Researcher: The target is an MTH1187 family thiamine-binding protein from Flaviflexus: MLLAFSVAPTTTDSPDGSVSQAVADAIAIVRASGLPYETTSMFTTIEGEWDEVMAVVKEATEAVSAVSPRVSLVMKADIRPGYTGQLTEKVERVNKLLS

The starting antibody Fv, numbered sequentially along each chain, is: VH: EVQLVESGGGLIQPGGSLRLSCAASGFTGIVLGDSWVRQAPGKGLEWVSVIRYGGSTYYADSVKGRFTISRDNSKNTLYLQMSSLRAEDTAVYYCARLTSPDGFYWGQGTMVTVSS VL: DIQMTQSPFTLSASVGDRVTITCRASQSNSNSLNWYQQKPGKAPKLLIYAASTLQSGVPSRFSGSESGTDFTLTISSLQPEDFATYYCQQIYQSSITFGQGTKVEIK

This is the structural model for those sequences.
């Protein structure tokens, strides 16, 4: 599956930058999973099996939740059982159309 | 100063059990994952297990069903419970910690010898 | 299964030489590939992460690069303290795989 997600704190940050660090930590959690991923300005997109992807998203959400009393989580999934390499293939397909 | 200190290694007979401990101190960032990595005498590095930030655990196929990784956050200590030990489990066992902001740290290792 | 093919297994070099070590990954994401140095009786030390990013405190003579599934560690001018064994490592689905290692020896 491909899962695009965005996790955002709802609190105004503390002077020590702990909210900014928690968002960076959420991305570090995705990287540490070894799942293929791409981060854009609005979303991080992960490719993997349902249970693996959702566990990573839960961890990323928990890292932000540790410093914010409310967290906004937005997700969109493209679920095609038995397909892999879709993250790279979708980008390559769009690039061909634009050329 | 950050430290990882392994303990609990020793000589054990095949089929025996042993628990390794890794005491962590001086860390200030979040822990992305704690791992056990082993090295048989004169051989390369072999990953054994990891416990992630959220507590999910993963194992190498060679130890799956025999070893259990766990963590006590109140004691800042990582464990590896080993059972059904075999001669091929003989190695120096390292703990390693991945943190954010970026950091990857290793202990000095503890020796496990499985022999009759 | 996921394998890392590292070459050469042994390399003889002199101080000042340019040294190149190659690792081929069966499945690779450059964000998950690391390089380590290990000296006898010591724990491994991280040199490079995410294929090409130098770890803090590591000398700039070390560099990493990638081409497809081939990853390269380069030491631009070998120093006496660089005689060691080097490992590549990949993370895939939270599982970790090491290459078999490259021992760099004095010529």
């Amino acid at each position: 599956m491909l899962l695009a997600f965005s996790v955002a704190p709802t609190t105004t940050d503390s002077p020590d930058g702990s909210v900014s660090q928690a968002v960076a930590d959420a991305i570090a959690i995705v990287r540490a999973s070894g799942l293929p991923y791409e981060t854009t300005s609005m979303f991080t997109t992960i490719e993997g099996e349902w249970d693996e992807v959702m566990a990573v998203v839960k961890e990323a959400t928990e890292a932000v939740s540790a410093v914010s009393p409310r967290v906004s989580l937005v997700m969109k999934a493209d679920i095609r059982p038995g397909y892999t390499g879709q993250l790279t293939e979708k980008v390559e397909r769009v690039n061909k159309l634009l050329s | 100063e950050v430290q990882l200190v392994e303990s609990g290694g020793g000589l054990i007979q095949p089929g025996g059990s042993l628990r390794l401990s890794c005491a962590a101190s001086g860390f200030t960032g979040i822990v992305l994952g704690d791992s056990w990595v082993r090295q048989a005498p004169g051989k390369g590095l072999e990953w054994v297990s990891v416990i992630r930030y959220g507590g999910s655990t993963y194992y190498a196929d060679s130890v799956k069903g025999r070893f259990t990784i766990s963590r006590d956050n109140s004691k800042n200590t990582l464990y590896l419970q080993m059972s059904s030990l075999r001669a091929e489990d003989t190695a120096v066992y390292y703990c390693a910690r991945l943190t954010s902001p970026d950091g990857f740290y290793w202990g000095q290792g503890t020796m496990v010898t499985v022999s009759s | 299964d996921i394998q890392m093919t590292q070459s050469p297994f042994t390399l003889s070099a002199s101080v000042g030489d340019r040294v190149t070590i190659t690792c081929r990954a069966s499945q690779s994401n450059s964000n998950s590939l690391n390089w380590y140095q290990q000296k006898p009786g010591k724990a491994p030390k991280l040199l490079i992460y995410a294929a090409s990013t130098l770890q803090s405190g590591v000398p700039s003579r070390f560099s990493g690069s990638e081409s497809g599934t081939d990853f390269t560690l380069t030491i631009s001018s070998l120093q006496p303290e660089d005689f060691a064994t080097y490992y590549c490592q990949q993370i895939y689905q939270s599982s970790i795989t090491f290459g078999q290692g490259t021992k760099v020896e004095i010529k």

Modeller: Every structure here, and every gain, loss or lack of change, is computed rather than measured.

Researcher: How does heavy-chain Arg52→Met rank against the starting design?

Modeller: Far below it in predicted binding. From CDR-H2, the arginine hydrogen-bonds to the backbone of target Ile29 and Ala32, rests against Ser33 and forms a salt bridge with Glu59. Methionine has neither the charge nor the hydrogen-bond donors, and contacts only Ala32. Light-chain Gln93 also loses its backbone hydrogen bond to target Ser33, and new packing elsewhere apparently cannot compensate.

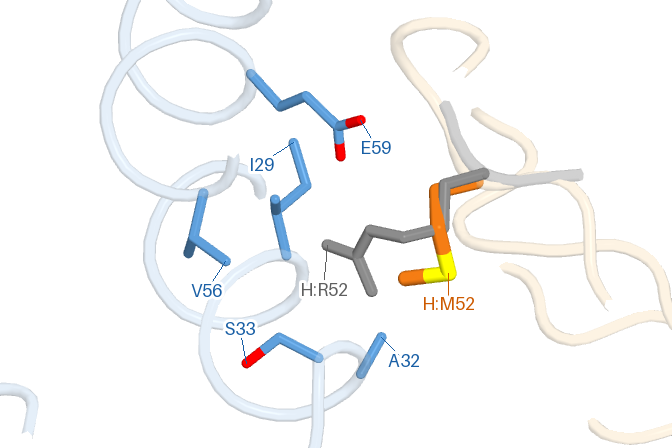
Heavy-chain Arg52→Met near target Ile29, Ala32, Ser33 and Glu59, with the old side chain gray, the new one orange and the target's residues blue. Only one of the repeated predictions is pictured each time, with dashes for its possible hydrogen bonds; the text follows the consensus of the predictions, so the two can differ.

Researcher: Would heavy-chain Arg52→Leu impair recognition of the target?

Modeller: Yes, severely, in the prediction. Leucine touches target Ile29, Ala32, Ser33 and Glu59, but the arginine's polar bonds are gone and the antibody shifts. Both replacements suggest that filling this space is not enough without those bonds.

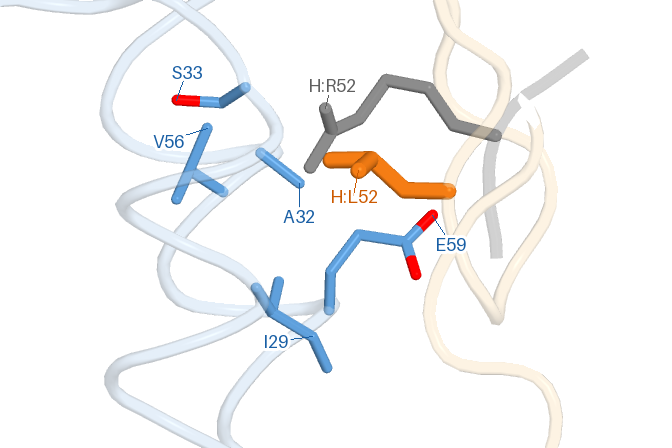
Heavy-chain Arg52→Leu beside target Ile29, Ala32, Ser33 and Glu59.

Researcher: Is heavy-chain Ser100→Gln enhancing, neutral or detrimental?

Modeller: Strongly detrimental to predicted affinity. This CDR-H3 serine hydrogen-bonds to target Asp25. Glutamine can donate hydrogen bonds too, but the variant has no reliable placement on the target, so I can only infer that the longer side chain does not fit.

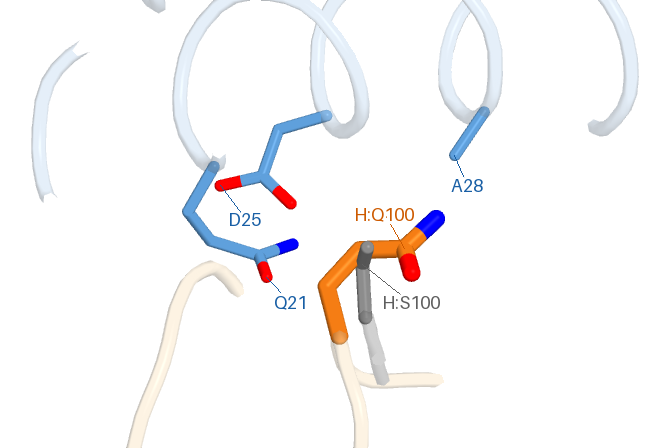
Heavy-chain Ser100→Gln overlaid on the earlier design's pose, near target Gln21, Asp25 and Ala28.

Researcher: Where does light-chain Ile91→Leu stand?

Modeller: About level with the starting design in modelled binding. In CDR-L3, isoleucine lies against target Gly34, while leucine also reaches Ala32 and Ser33. The wider contact brings no clear benefit, so isoleucine stays.

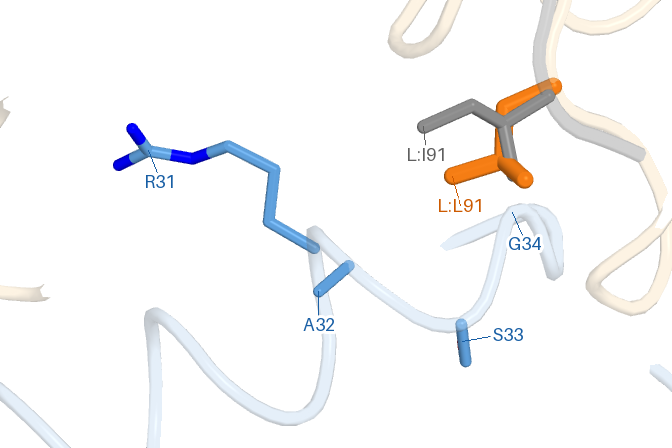
Light-chain Ile91→Leu beside target Ala32, Ser33 and Gly34.

Researcher: Suppose I say heavy-chain Leu32→Phe harms recognition. True?

Modeller: True, and the predicted loss is large. The CDR-H1 leucine makes hydrophobic contact with Ala28 and Ile29 on a target helix. With phenylalanine, no dependable binding arrangement emerges. A rigid ring may be too bulky so close to the helix.

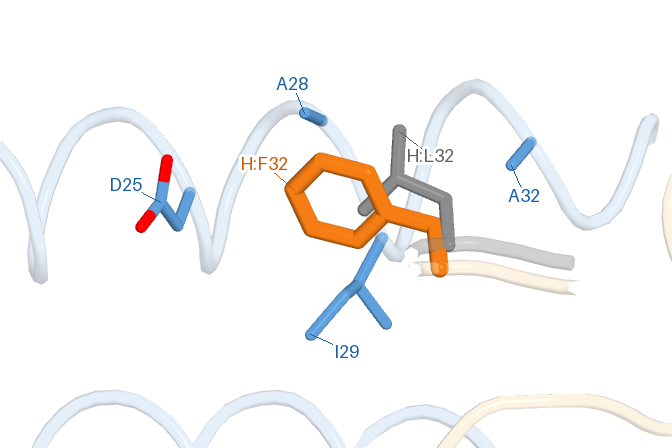
Heavy-chain Leu32→Phe overlaid on the earlier design's pose, near target Ala28 and Ile29.

Researcher: How would you classify heavy-chain Tyr53→Asn?

Modeller: As very detrimental to computed affinity. The CDR-H2 tyrosine covers target Ile29 and Ala63, spanning two helices. Small, polar asparagine probably cannot cover that nonpolar patch, though the variant's position is too uncertain to assign contacts.

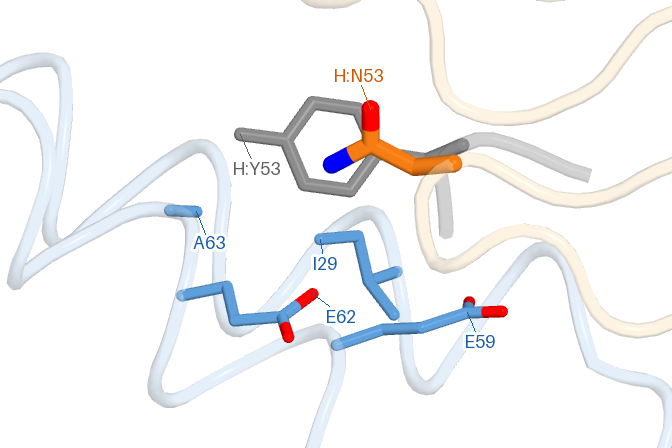
Heavy-chain Tyr53→Asn near target Ile29, Glu59, Glu62 and Ala63.

Researcher: And how does heavy-chain Tyr53→Met rank?

Modeller: Far below the starting design in predicted binding. The antibody docks differently, with methionine against target Asp51, Glu52 and Ala55 instead of Ile29 and Ala63. Hydrophobic character alone seems insufficient, and the ring's broad, flat shape may matter.

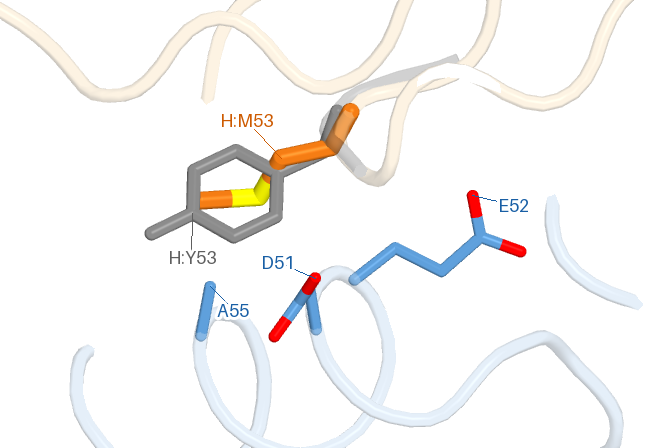
Heavy-chain Tyr53→Met with the old binder overlaid on the new pose, near target Asp51, Glu52 and Ala55.

Researcher: Does light-chain Asn29→Thr impair recognition?

Modeller: No, predicted recognition stays about the same. This CDR-L1 asparagine only grazes target Leu35 and Pro36. Threonine makes no consistent contact, and light-chain Asn31 loses its contact with target Tyr37. These outlying contacts appear to matter little here, and the mutation is not kept.

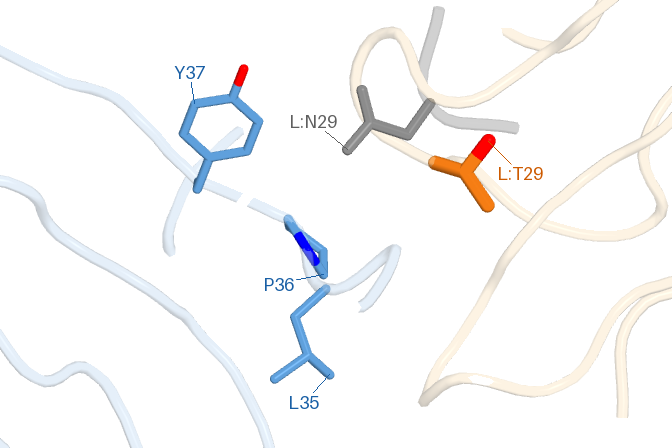
Light-chain Asn29→Thr near target Leu35, Pro36 and Tyr37.

Researcher: What effect does heavy-chain Gly54→Trp have on affinity?

Modeller: A strongly detrimental one is predicted. The backbone of this CDR-H2 glycine hydrogen-bonds to target Glu59, whereas the tryptophan variant cannot be placed with confidence. The large side chain could crowd the helix or disturb a loop shape that depends on glycine.

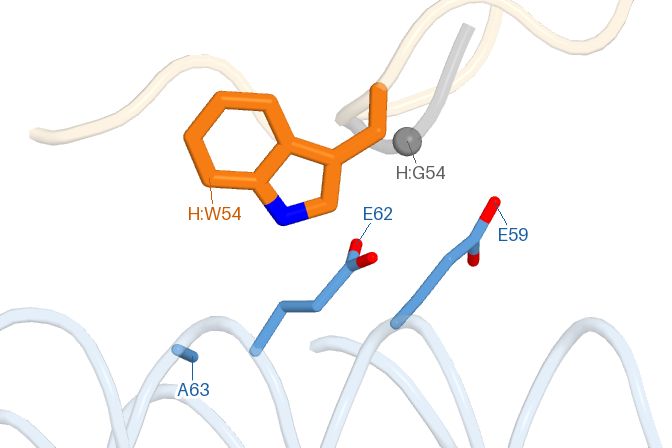
Heavy-chain Gly54→Trp near target Glu59, Glu62 and Ala63.

Researcher: How does heavy-chain Ser56→Asn compare with the starting design?

Modeller: It ranks above it in predicted binding and becomes the current lead. The CDR-H2 serine just brushes target Glu59, and asparagine brushes both Ala55 and Glu59. A somewhat longer polar group may suit this edge, but such faint contacts do not really explain the gain.

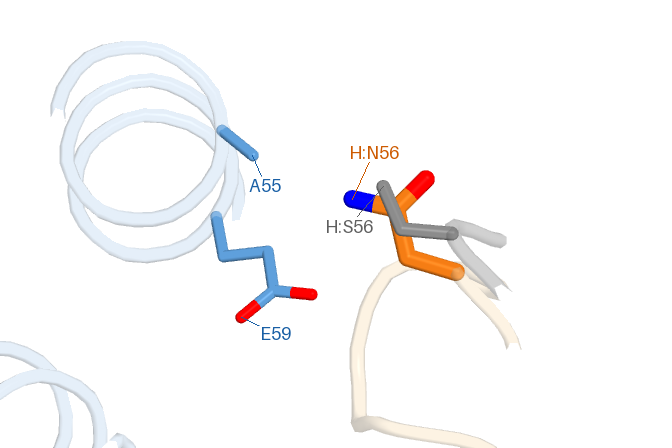
Heavy-chain Ser56→Asn near target Ala55 and Glu59.

Researcher: On that lead, would heavy-chain Tyr53→Glu hurt recognition?

Modeller: Yes, the predicted drop is large. In the lead, tyrosine lies against target Ile29, Glu62 and Ala63, while glutamate scarcely reaches Ile29. Its negative charge may be unwelcome near target Glu59 and Glu62, but what it shares with asparagine and methionine is the loss of the ring.

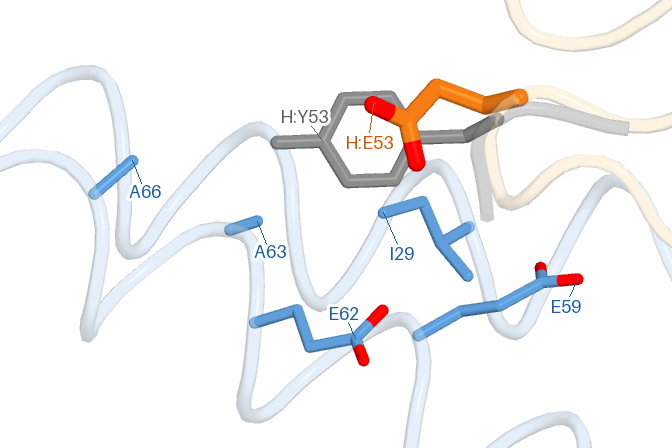
Heavy-chain Tyr53→Glu near target Ile29, Glu59, Glu62 and Ala63.

Researcher: Is heavy-chain Ile30→Leu enhancing, neutral or detrimental?

Modeller: Highly detrimental to modelled affinity. The CDR-H1 isoleucine sits against target Asp25. With leucine the antibody is repositioned, and this residue meets Ala55, Val56 and Glu59 on the other helix. Isoleucine's branching near the backbone may help shape the loop, though the contacts do not show why so small a change matters so much.

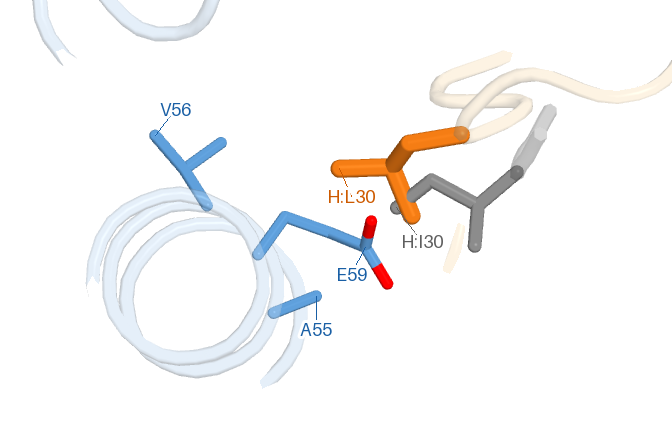
Heavy-chain Ile30→Leu with the old binder overlaid on the new pose, near target Ala55, Val56 and Glu59.

Researcher: Where does light-chain Tyr92→Leu rank against the current lead?

Modeller: Far below it in predicted binding. This CDR-L3 tyrosine only skims target Ser33, Gly34 and Pro36. Leucine retains just a faint touch on Gly34, and the docking changes. Those light contacts hardly account for the loss, so the ring may be supporting the antibody's own loops.

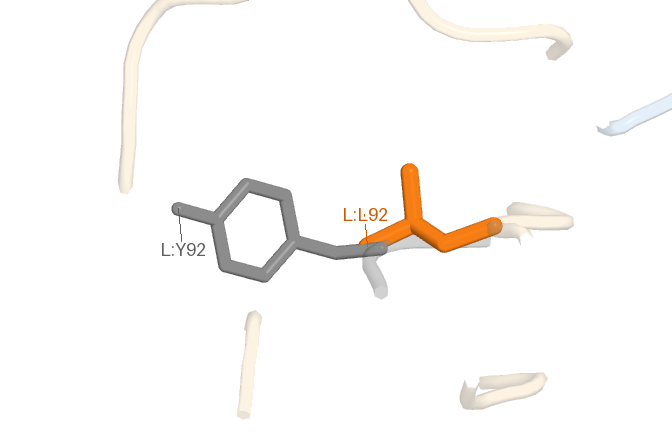
Light-chain Tyr92→Leu with the old binder overlaid on the new pose, and no target residue close enough to be drawn.

Researcher: Is it true that heavy-chain Asn56→Lys impairs recognition?

Modeller: Yes, predicted recognition is weaker. A positive charge might seem suited to target Glu59, but lysine forms no salt bridge and only grazes Ala55, where asparagine grazed both. Despite some new contacts elsewhere, hydrogen bonds from heavy-chain Tyr58 to target Glu52 and from light-chain Gln93 to target Ser33 disappear. The long side chain may unsettle its surroundings, and asparagine stays.

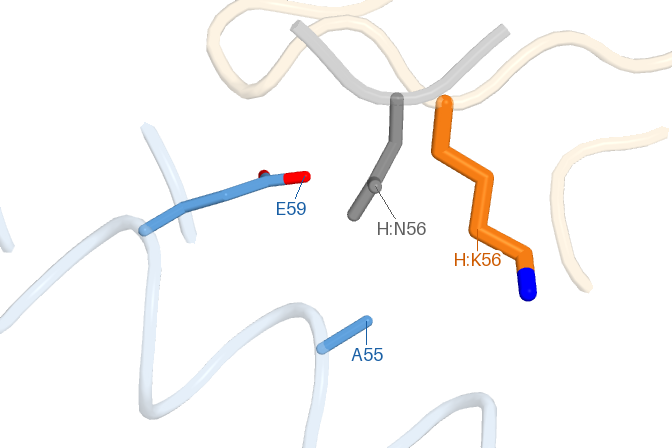
Heavy-chain Asn56→Lys near target Ala55 and Glu59.

Researcher: How would you classify light-chain Gln93→Phe?

Modeller: As enhancing predicted affinity, so it joins heavy-chain Asn56 in the current lead. In CDR-L3, glutamine makes a backbone-to-backbone hydrogen bond with target Ser33 and contacts Leu35 and Glu52. Phenylalanine keeps all of this and extends to Ala55 and Val56, so the gain plausibly comes from covering that hydrophobic patch.

Heavy-chain Asn56 also now hydrogen-bonds to target Glu59, and light-chain Tyr92 settles against target Pro36. These changes apparently outweigh the loss of hydrogen bonds from heavy-chain Tyr58 to target Glu52 and from light-chain Ser94 to target Ser33.

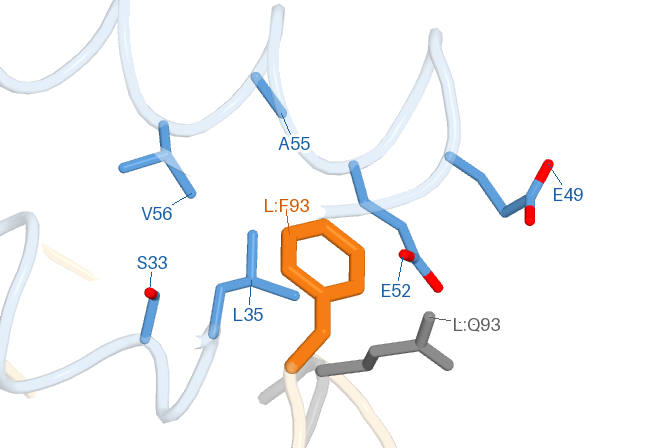
Light-chain Gln93→Phe among target Ser33, Leu35, Glu52, Ala55 and Val56.

Researcher: How does light-chain Phe93→Tyr rank against that lead?

Modeller: Far below it in computed binding. The antibody sits differently: the residue's backbone bond moves from target Ser33 to Gly34, and its ring meets Leu35 and Pro36 while leaving Glu52, Ala55 and Val56. The added hydroxyl probably lacks room or a bonding partner where phenylalanine fits.

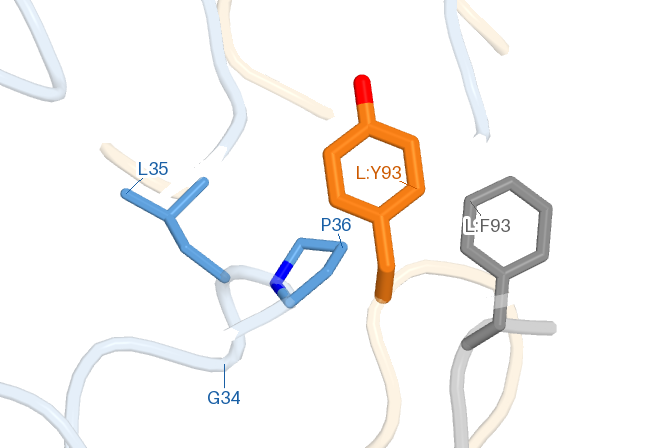
Light-chain Phe93→Tyr with the old binder overlaid on the new pose, near target Gly34, Leu35 and Pro36.

Researcher: Which design is best overall?

Modeller: The one carrying heavy-chain Ser56→Asn / light-chain Gln93→Phe. Its predicted binding is far better than the starting design's, and its interface is modelled with confidence.

Its sequence is: VH: EVQLVESGGGLIQPGGSLRLSCAASGFTGIVLGDSWVRQAPGKGLEWVSVIRYGGNTYYADSVKGRFTISRDNSKNTLYLQMSSLRAEDTAVYYCARLTSPDGFYWGQGTMVTVSS VL: DIQMTQSPFTLSASVGDRVTITCRASQSNSNSLNWYQQKPGKAPKLLIYAASTLQSGVPSRFSGSESGTDFTLTISSLQPEDFATYYCQQIYFSSITFGQGTKVEIK

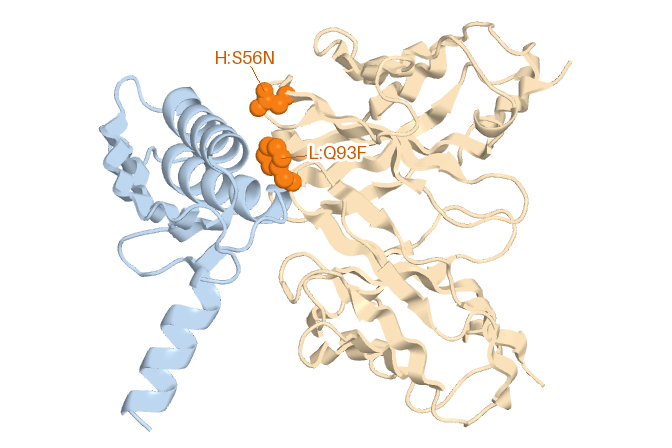
The final complex, with the target pale blue, the binder pale orange, and heavy-chain Asn56 and light-chain Phe93 as orange spheres.

Researcher: What does this target want from a binder?

Modeller: The predictions favor a close fit across two helices and the adjoining loop. On the heavy chain, that means Arg52 bonding to target Glu59 and the backbone of Ile29 and Ala32, with the Tyr53 ring covering Ile29 and Ala63. Glycine suits position 54, and a short, neutral amide at 56 can bond to Glu59. Along the helix bearing target Asp25 and Ala28, they favor keeping heavy-chain Ile30, Leu32 and the small hydroxyl of Ser100.

On the light chain, they favor Tyr92 beside the target loop and a nonpolar ring at 93 against target Leu35, Ala55 and Val56. Light-chain positions 29 and 91 each tolerate the one conservative mutation tried.

The modelled losses argue against giving up heavy-chain Arg52's polar bonds, removing either tyrosine ring, adding bulk at heavy-chain 32, 54 or 100, or placing lysine at heavy-chain 56. Even subtle changes, such as leucine at heavy-chain 30 or a hydroxyl on light-chain Phe93, are predicted to move the whole antibody and bind far less well.